# A minibinder interface with an integron gene cassette protein

The target was an integron gene cassette protein from Alphaproteobacteria.

Target sequence: MADYYTHFSCLLDVGAPEIAARAVDLYLHLQDEDQESAEPQWHGFDVSRINEPGRSLLWIHSEDSGDVENVVAFVLRCAEEFDLTGLWGFTYSHSCSRPRIDAFGGGAQVLDLGARKSIGWMDAAHWLQAALQGIDPDE

Starting minibinder sequence: SLNRIYSMREILREMRRLGSDKEKLLRYLDELAEEYKEYGEKNPNRKIIVDYMLDNVKRLRRKVERR

The predicted pose of the binder on its target:
Amino acid sequence: MADYYTHFSCLLDVGAPEIAARAVDLYLHLQDEDQESAEPQWHGFDVSRINEPGRSLLWIHSEDSGDVENVVAFVLRCAEEFDLTGLWGFTYSHSCSRPRIDAFGGGAQVLDLGARKSIGWMDAAHWLQAALQGIDPDE
Amino acid sequence: SLNRIYSMREILREMRRLGSDKEKLLRYLDELAEEYKEYGEKNPNRKIIVDYMLDNVKRLRRKVERR
């Protein structure tokens, strides 16, 4: 029996402590909506505030395993709700409790919060396949 | 038709399976873009993530087309 993991731990600066409080409230509200949904959408990550001088940071992390696209969806929703700007991104890993083929890797995502768009991403397996095919893996 | 959002990992895995066949890759990405558009019309509350995924698919298509 093998367990597959996606892990991450990152910070999002929302600019002000009252906005951070509102963002946690938004996360909890979205969780409540999922309880009534046949198709839950806001799972695979946890959101809390950390004890730090500015108190404007959200800690976004996986538990046992995570969902990268749901984190992106939440951060984009925060960008819309709170008019966030600037570049933001995070890294994540893929692993397994056993040495399964194609189970290990990871990547990164970078967003322009103001434009609500991806700037770019990388994925280790995709990078490797391109290199092995003789294609420039950084294009 | 889509019943959920495919992750970037799932999309990239399918592209790896198709290999270096440029025409198959472009057809896959075009079909995927159409499926996301339909999903977004059926699920307007998910517009933000759908637009994000469509932008990613469009970027992948440009990379494949340049090969």

All structures were computer models, and the effects on binding were predicted from them rather than measured.

## Helix 1 and the loop before helix 3

With L12→H engineered into the starting binder, the target was predicted to find it a tighter partner. L12, in helix 1, had rested against target W121, D123 and H126. The histidine stayed against D123 and H126 and formed hydrogen bonds to W121 and H126, which suggested that a polar ring could suit this partly aromatic, partly polar patch. This mutant became the reference, the best design so far and the basis for further mutations.

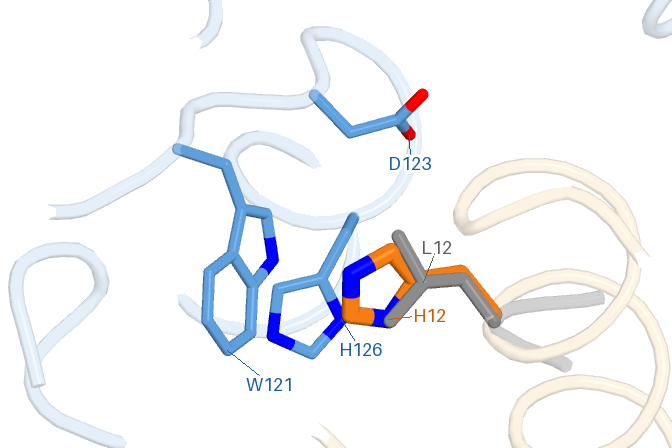
L12→H beside target W121, D123 and H126, with the old side chain in gray, the new one in orange and target residues in blue. Throughout, dashed lines are the polar contacts of just the one model drawn; the text follows the consensus of the predictions, so the two can differ.

The next mutation, R46→K, badly hurt predicted binding. In the loop before helix 3, R46 had lain against target Q41 and hydrogen-bonded to target N70. The lysine bonded to the backbone of target E39 instead, while binder H12 lost its hydrogen bond to target H126. Keeping the positive charge had not kept the same partners. The reference was unchanged.

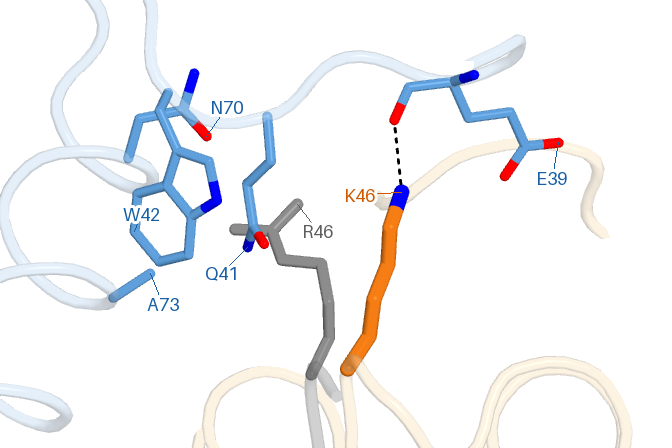
R46→K with target E39, Q41, W42, N70 and A73.

## Helix 3 and its target neighbors

Set against the reference, N3→R with K63→Q was computed to bind far more weakly. Binder position 3, in the N-terminal loop, only grazed target E39 with either side chain. K63, late in helix 3, had lain along the target's terminal E139 and bonded to its backbone. The glutamine turned to target H126, and binder H12 lost its hydrogen bonds to target W121 and H126. Neither mutation was kept.

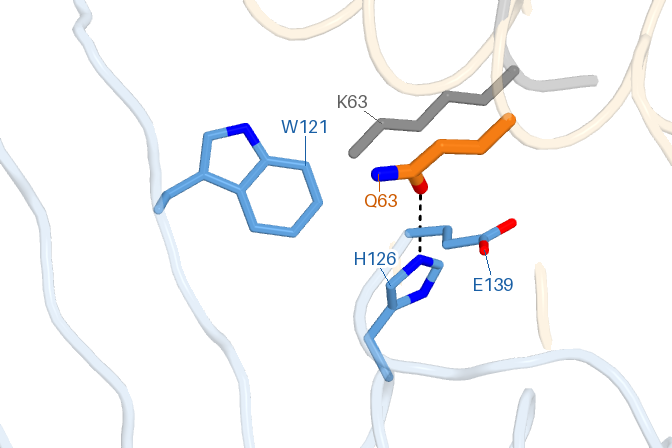
K63→Q with target W121, H126 and E139.

K63→Q on its own sharply weakened predicted affinity. Here the glutamine still touched target E139 but lacked the backbone hydrogen bond, and binder H12 again lost its bond to target H126. The mutation was therefore damaging without N3→R, and it was set aside. A long, positive side chain plausibly suited the acidic end of the target better than a neutral amide.

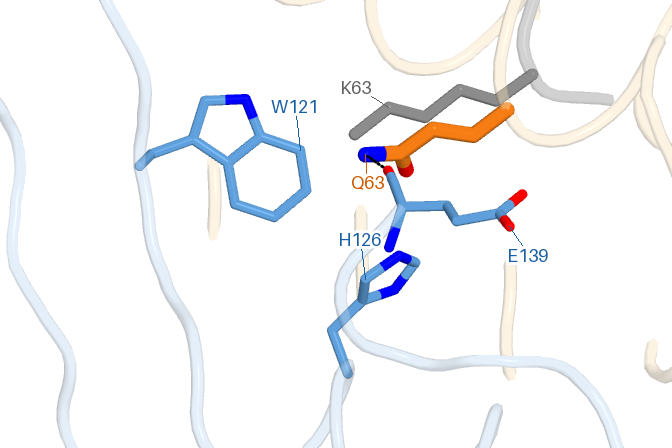
K63→Q as a single mutation, near target W121, H126 and E139.

Given N3→K and L60→Y, the binder was expected to be a much looser partner. K3 made no lasting contact with the target. In helix 3, L60 had leaned on target W121, and the larger tyrosine reached H126 as well. Binder H12 lost its hydrogen bond to that tryptophan and binder R59 its packing there, so crowding was possible, although neither mutation was tested alone. The reference stood.

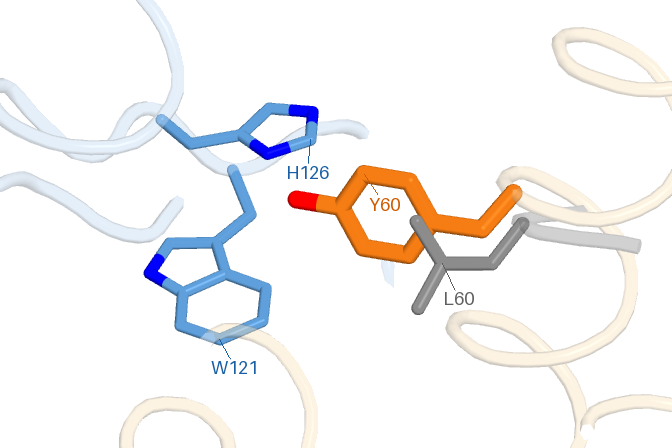
L60→Y beside target W121 and H126.

The pair R16→Y and Y52→I severely impaired modelled binding. R16, in helix 1, had formed a salt bridge with target D102 and touched Q129. Y52, in helix 3, had nestled among target V72, L76, L111, K117 and S118 while hydrogen-bonding to Q109. The mutant could not be placed reliably on the target and was dropped. Loss of the charge, the phenolic ring or both may have been responsible.

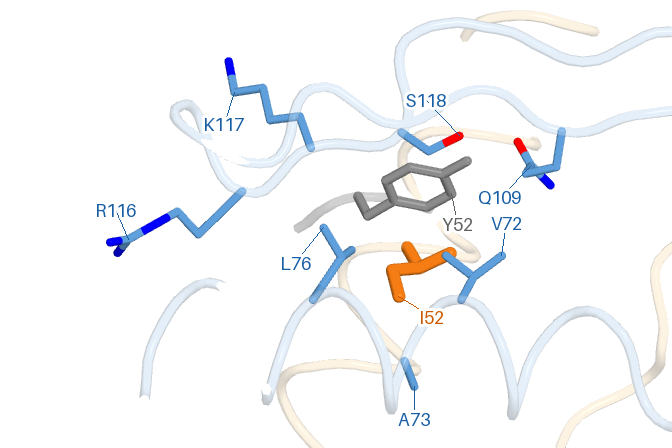
Y52→I among target residues including V72, L76, Q109, K117 and S118.

## Around target W121 and the flanking loops

Compared with the reference, the combination of N3→R, H12→L and R46→K was predicted to bind more strongly. R3 merely brushed target E39, as the asparagine had. The restored L12 replaced the histidine's hydrogen bonds with packing across target W121, D123 and H126. K46 left target Q41 and N70 for the backbone of E39, a residue that binder Y39 now hydrogen-bonded to as well.

The contacts did not explain the gain: R46→K had made the same new bonds when it fared poorly alone, and histidine had earlier outperformed leucine. The effects apparently depended on one another. This triple mutant became the reference.

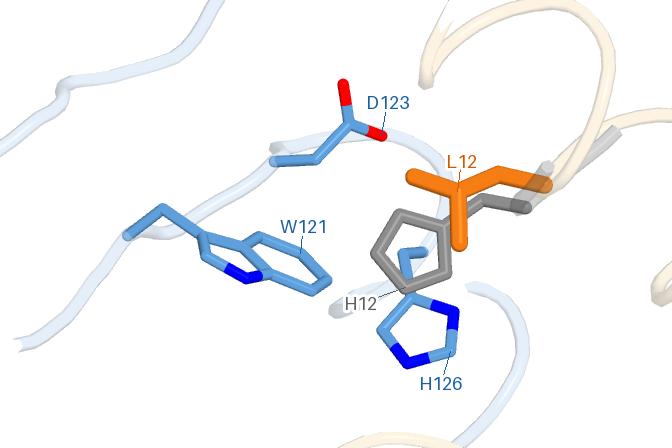
H12→L against target W121, D123 and H126.

M8→Y together with R16→L greatly lowered computed affinity. Both lay in helix 1. The tyrosine preserved the hydrogen bond from the binder backbone to target E69 and the contact with W121, but lost the methionine's packing against E69. L16 still touched target Q129, though without the arginine's charge. These modest contact changes did not clearly account for so large a loss, and the pair was discarded.

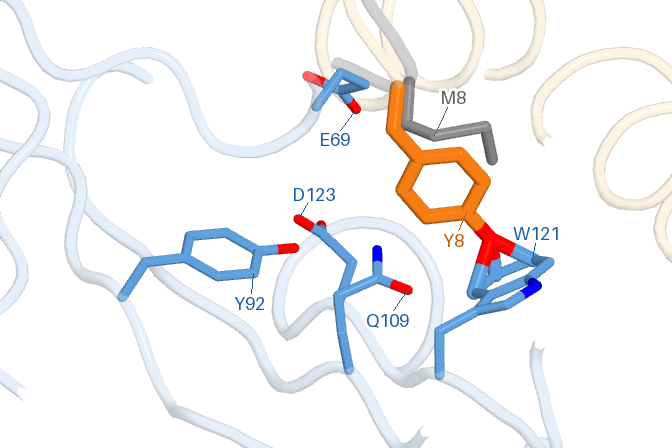
M8→Y with target E69, Y92, Q109, W121 and D123.

With K24→E and K63→I built in, the binder was predicted to be a looser partner. Position 24, in helix 2, had no stable target contact before or after. The short, branched I63 gave up the lysine's contact with target E139 and only skimmed H126. That agreed with a preference for lysine at 63, though the charge reversal at 24 could also have contributed. Neither mutation was retained.

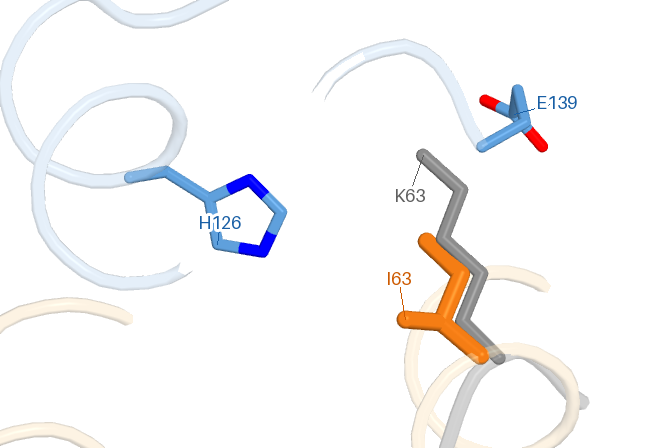
K63→I near target H126 and E139.

Next came K46→L, Y52→F and R59→K, which together did great harm to predicted binding. In the reference, K46 had bonded to the backbone of target E39, Y52 to target Q109, and R59, in helix 3, to the backbone of target S118 and I119. The mutations removed an amine, a hydroxyl and a guanidinium group, all hydrogen-bond donors. No dependable bound arrangement emerged to show which mattered most, and the reference remained.

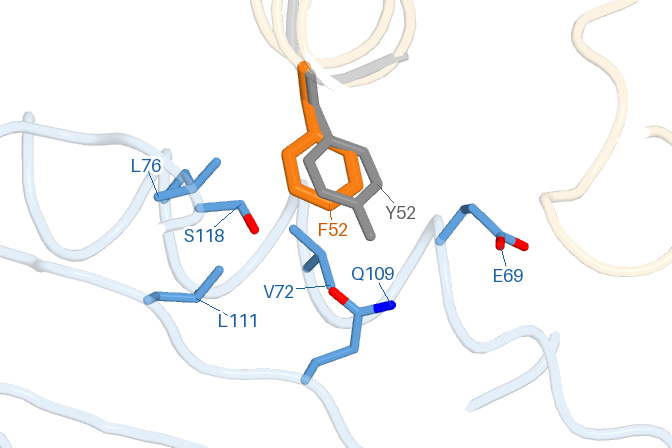
Y52→F overlaid on the reference pose, with target E69, V72, L76, Q109, L111 and S118.

Relative to the reference, a mutant bearing R9→K, L12→R and I48→H was modelled as a far weaker binder. R9, in helix 1, had touched target H94 and bonded to the backbone of A103. L12 had covered the patch at target W121, and I48, early in helix 3, had met target A73, L76 and R77. Making these hydrophobic anchors polar may have been costly, but the mutant's placement was too uncertain to tell. It was not carried forward.

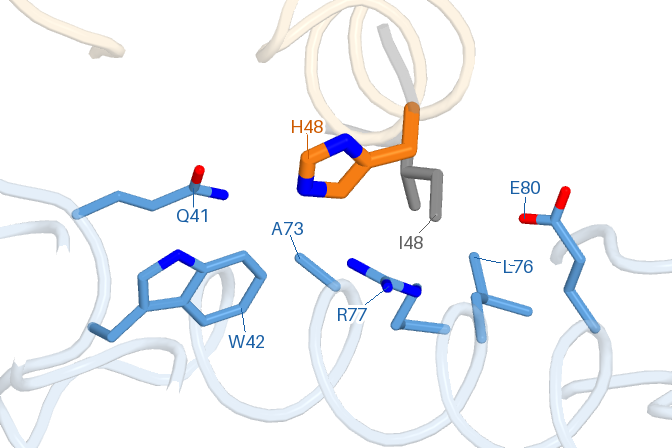
I48→H overlaid on the reference pose, near target A73, L76, R77 and E80.

## Helix 2 and the adjoining loop

E35→G with Y36→F improved predicted affinity for the target. Both sat in helix 2, and neither made a persistent target contact before or after, so direct contacts offered no explanation. Removing an acidic side chain might have favored approach to an acidic target, or the pair might have subtly altered the binder's own packing. Neither could be credited separately, and both entered the new reference.

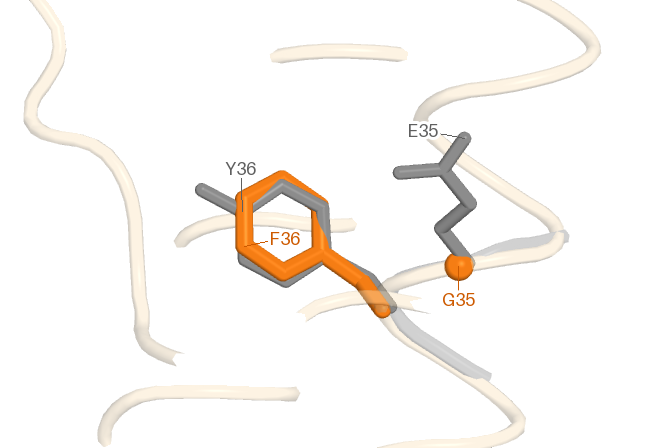
E35→G and Y36→F, with no target residue near enough to be drawn.

Once K46→L and M53→L were introduced, the target was expected to hold the binder much more loosely. In the updated reference, K46 had formed a salt bridge with target E39 in addition to bonding to its backbone, and a leucine side chain could do neither. M53, in helix 3, had scarcely reached target E69. The lysine thus seemed the likelier loss, though the mutant yielded no trustworthy complex to confirm it. The reference was kept.

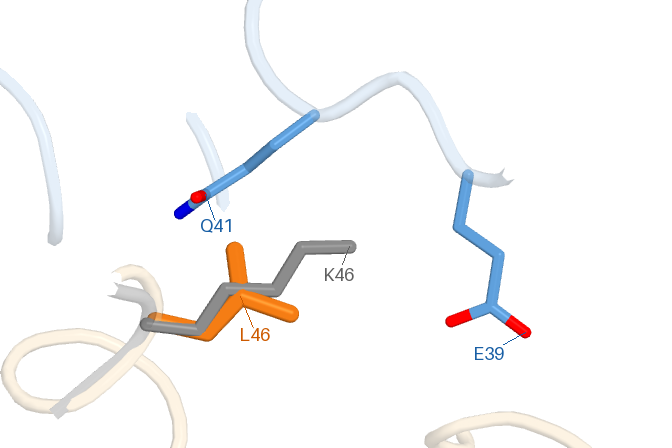
K46→L overlaid on the reference pose, beside target E39 and Q41.

## The binding faces of helices 1 and 3

As for Y52→N, it hurt computed binding substantially. The tyrosine had spanned target E69, V72 and S118 and hydrogen-bonded to Q109, whereas the asparagine touched only L76. Binder I49 also lost contact with target A73, and binder N56 its hydrogen bond to target W121. A small polar group apparently could not replace a ring that both filled the site and carried a hydroxyl to its partner. Y52 was retained.

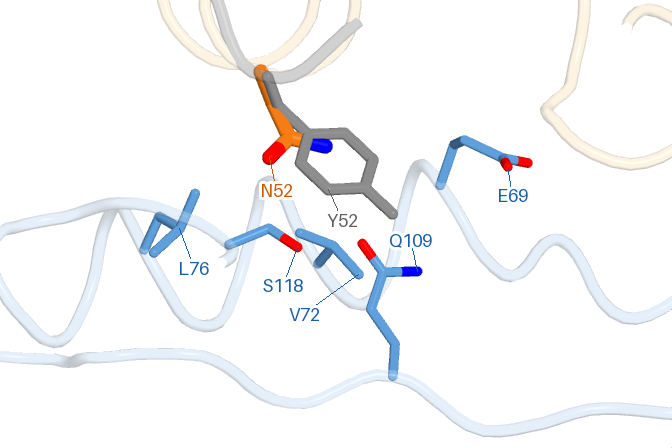
Y52→N with target E69, V72, L76, Q109 and S118.

Against the reference, L12→E with R59→S gave far weaker predicted binding. E12 hydrogen-bonded to target H126, but left W121 and brought its negative charge close to D123. S59 lost the arginine's bonds to the backbone of target S118 and I119 and hardly met W121. Repulsion at 12 and lost reach at 59 were both plausible causes, despite the removal of a like-charge pairing between R59 and target K117. The mutant was set aside.

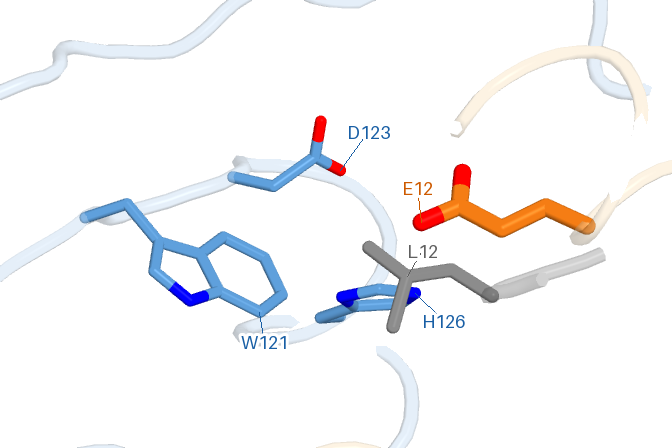
L12→E beside target W121, D123 and H126.

The reciprocal swaps K46→R and R59→K weakened modelled affinity. R46 rested on target Q41, giving up the lysine's salt bridge and hydrogen bond with E39. K59 still bonded to the backbone of target S118 but no longer to I119. Since net charge was unchanged, the shape and hydrogen-bonding geometry of these basic groups probably mattered. Neither swap was adopted.

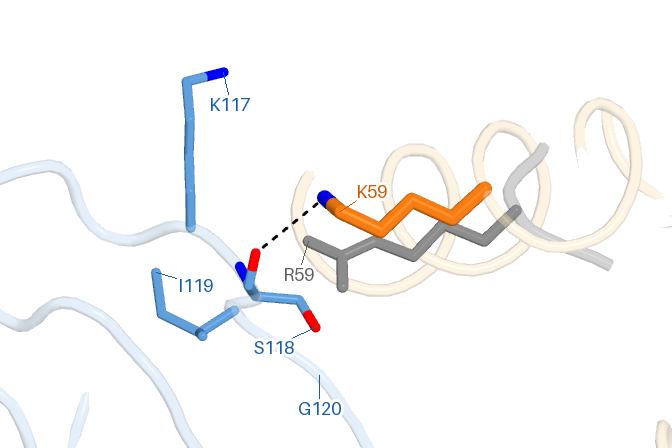
R59→K along target K117, S118, I119 and G120.

Carrying R16→Q, Y39→H and K63→Q, the binder was predicted to hold the target less tightly. Q16 preserved the contact with target Q129, and H39, in helix 2, preserved the hydrogen bond to target E39. Q63 still touched target E139 but exchanged the bond to its backbone for one to H126. The loss was consistent with the earlier single K63→Q mutant, although the other mutations may have shaped its size. The reference did not change.

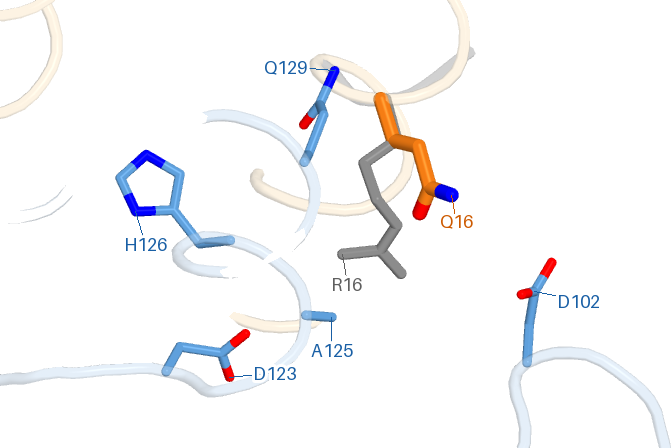
R16→Q with target D102, D123, A125, H126 and Q129.

The mutation Y52→R was very damaging to predicted binding. It removed the ring that had lain on target E69, V72 and S118, along with the hydroxyl that reached Q109, and the models settled on no credible binding mode. Arginine offered length and hydrogen-bond donors, but a flexible, charged chain was presumably a poor substitute for an aromatic ring on this partly nonpolar surface. It was not kept.

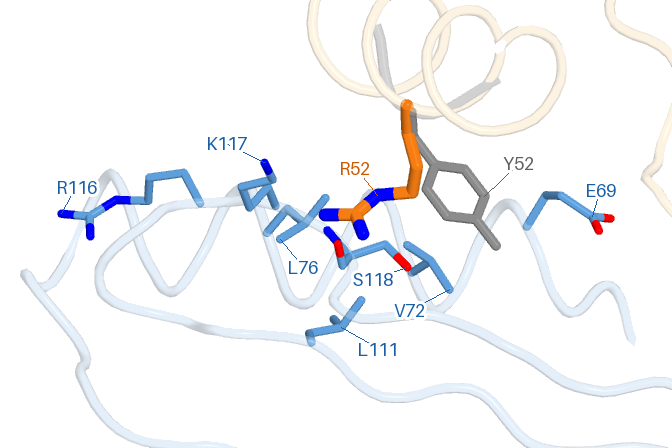
Y52→R overlaid on the reference pose, among target residues including E69, V72, L76, K117 and S118.

## The interface as a whole

The best design overall carried N3→R, E35→G, Y36→F and R46→K, with position 12 back at its original leucine. It was predicted to bind far better than the starting design, and its interface was modelled with confidence.

Final sequence: SLRRIYSMREILREMRRLGSDKEKLLRYLDELAEGFKEYGEKNPNKKIIVDYMLDNVKRLRRKVERR

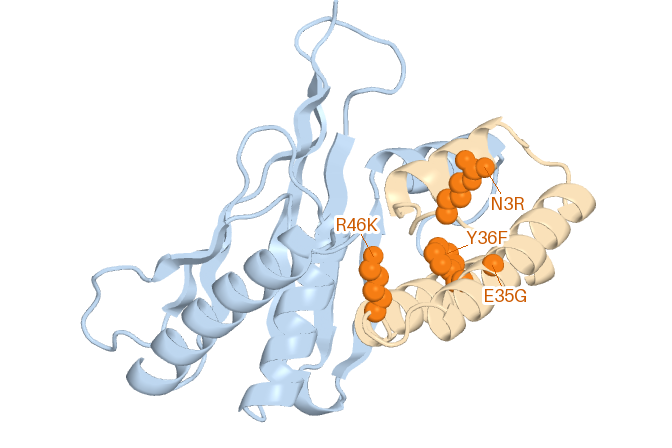
The final complex, with the target in pale blue, the binder in pale orange and the side chains that differed from the start as orange spheres.

The predictions favored a binder with a largely hydrophobic center. Binder M8, L12 and L60 gathered around target W121, while binder I48 and I49 covered the target helix near A73. Position 12 accepted leucine or histidine, depending on the surrounding sequence. Position 52 favored tyrosine, with its ring against target V72 and its hydroxyl available to Q109.

Around that center, the models favored long, basic side chains that reached target backbone: binder K46 at target E39, R59 at S118 and I119, and K63 at E139. The case for K63 rested on an isolated mutation, that for R59 only on combined ones, and the preference for lysine over arginine at 46 depended on context.

The predictions argued most directly against asparagine or arginine at binder position 52 and glutamine at 63. Combined mutants also cautioned against a charge at 12, tyrosine at 8 or 60, leucine at 46, histidine at 48, and replacing the arginines at 16 and 59.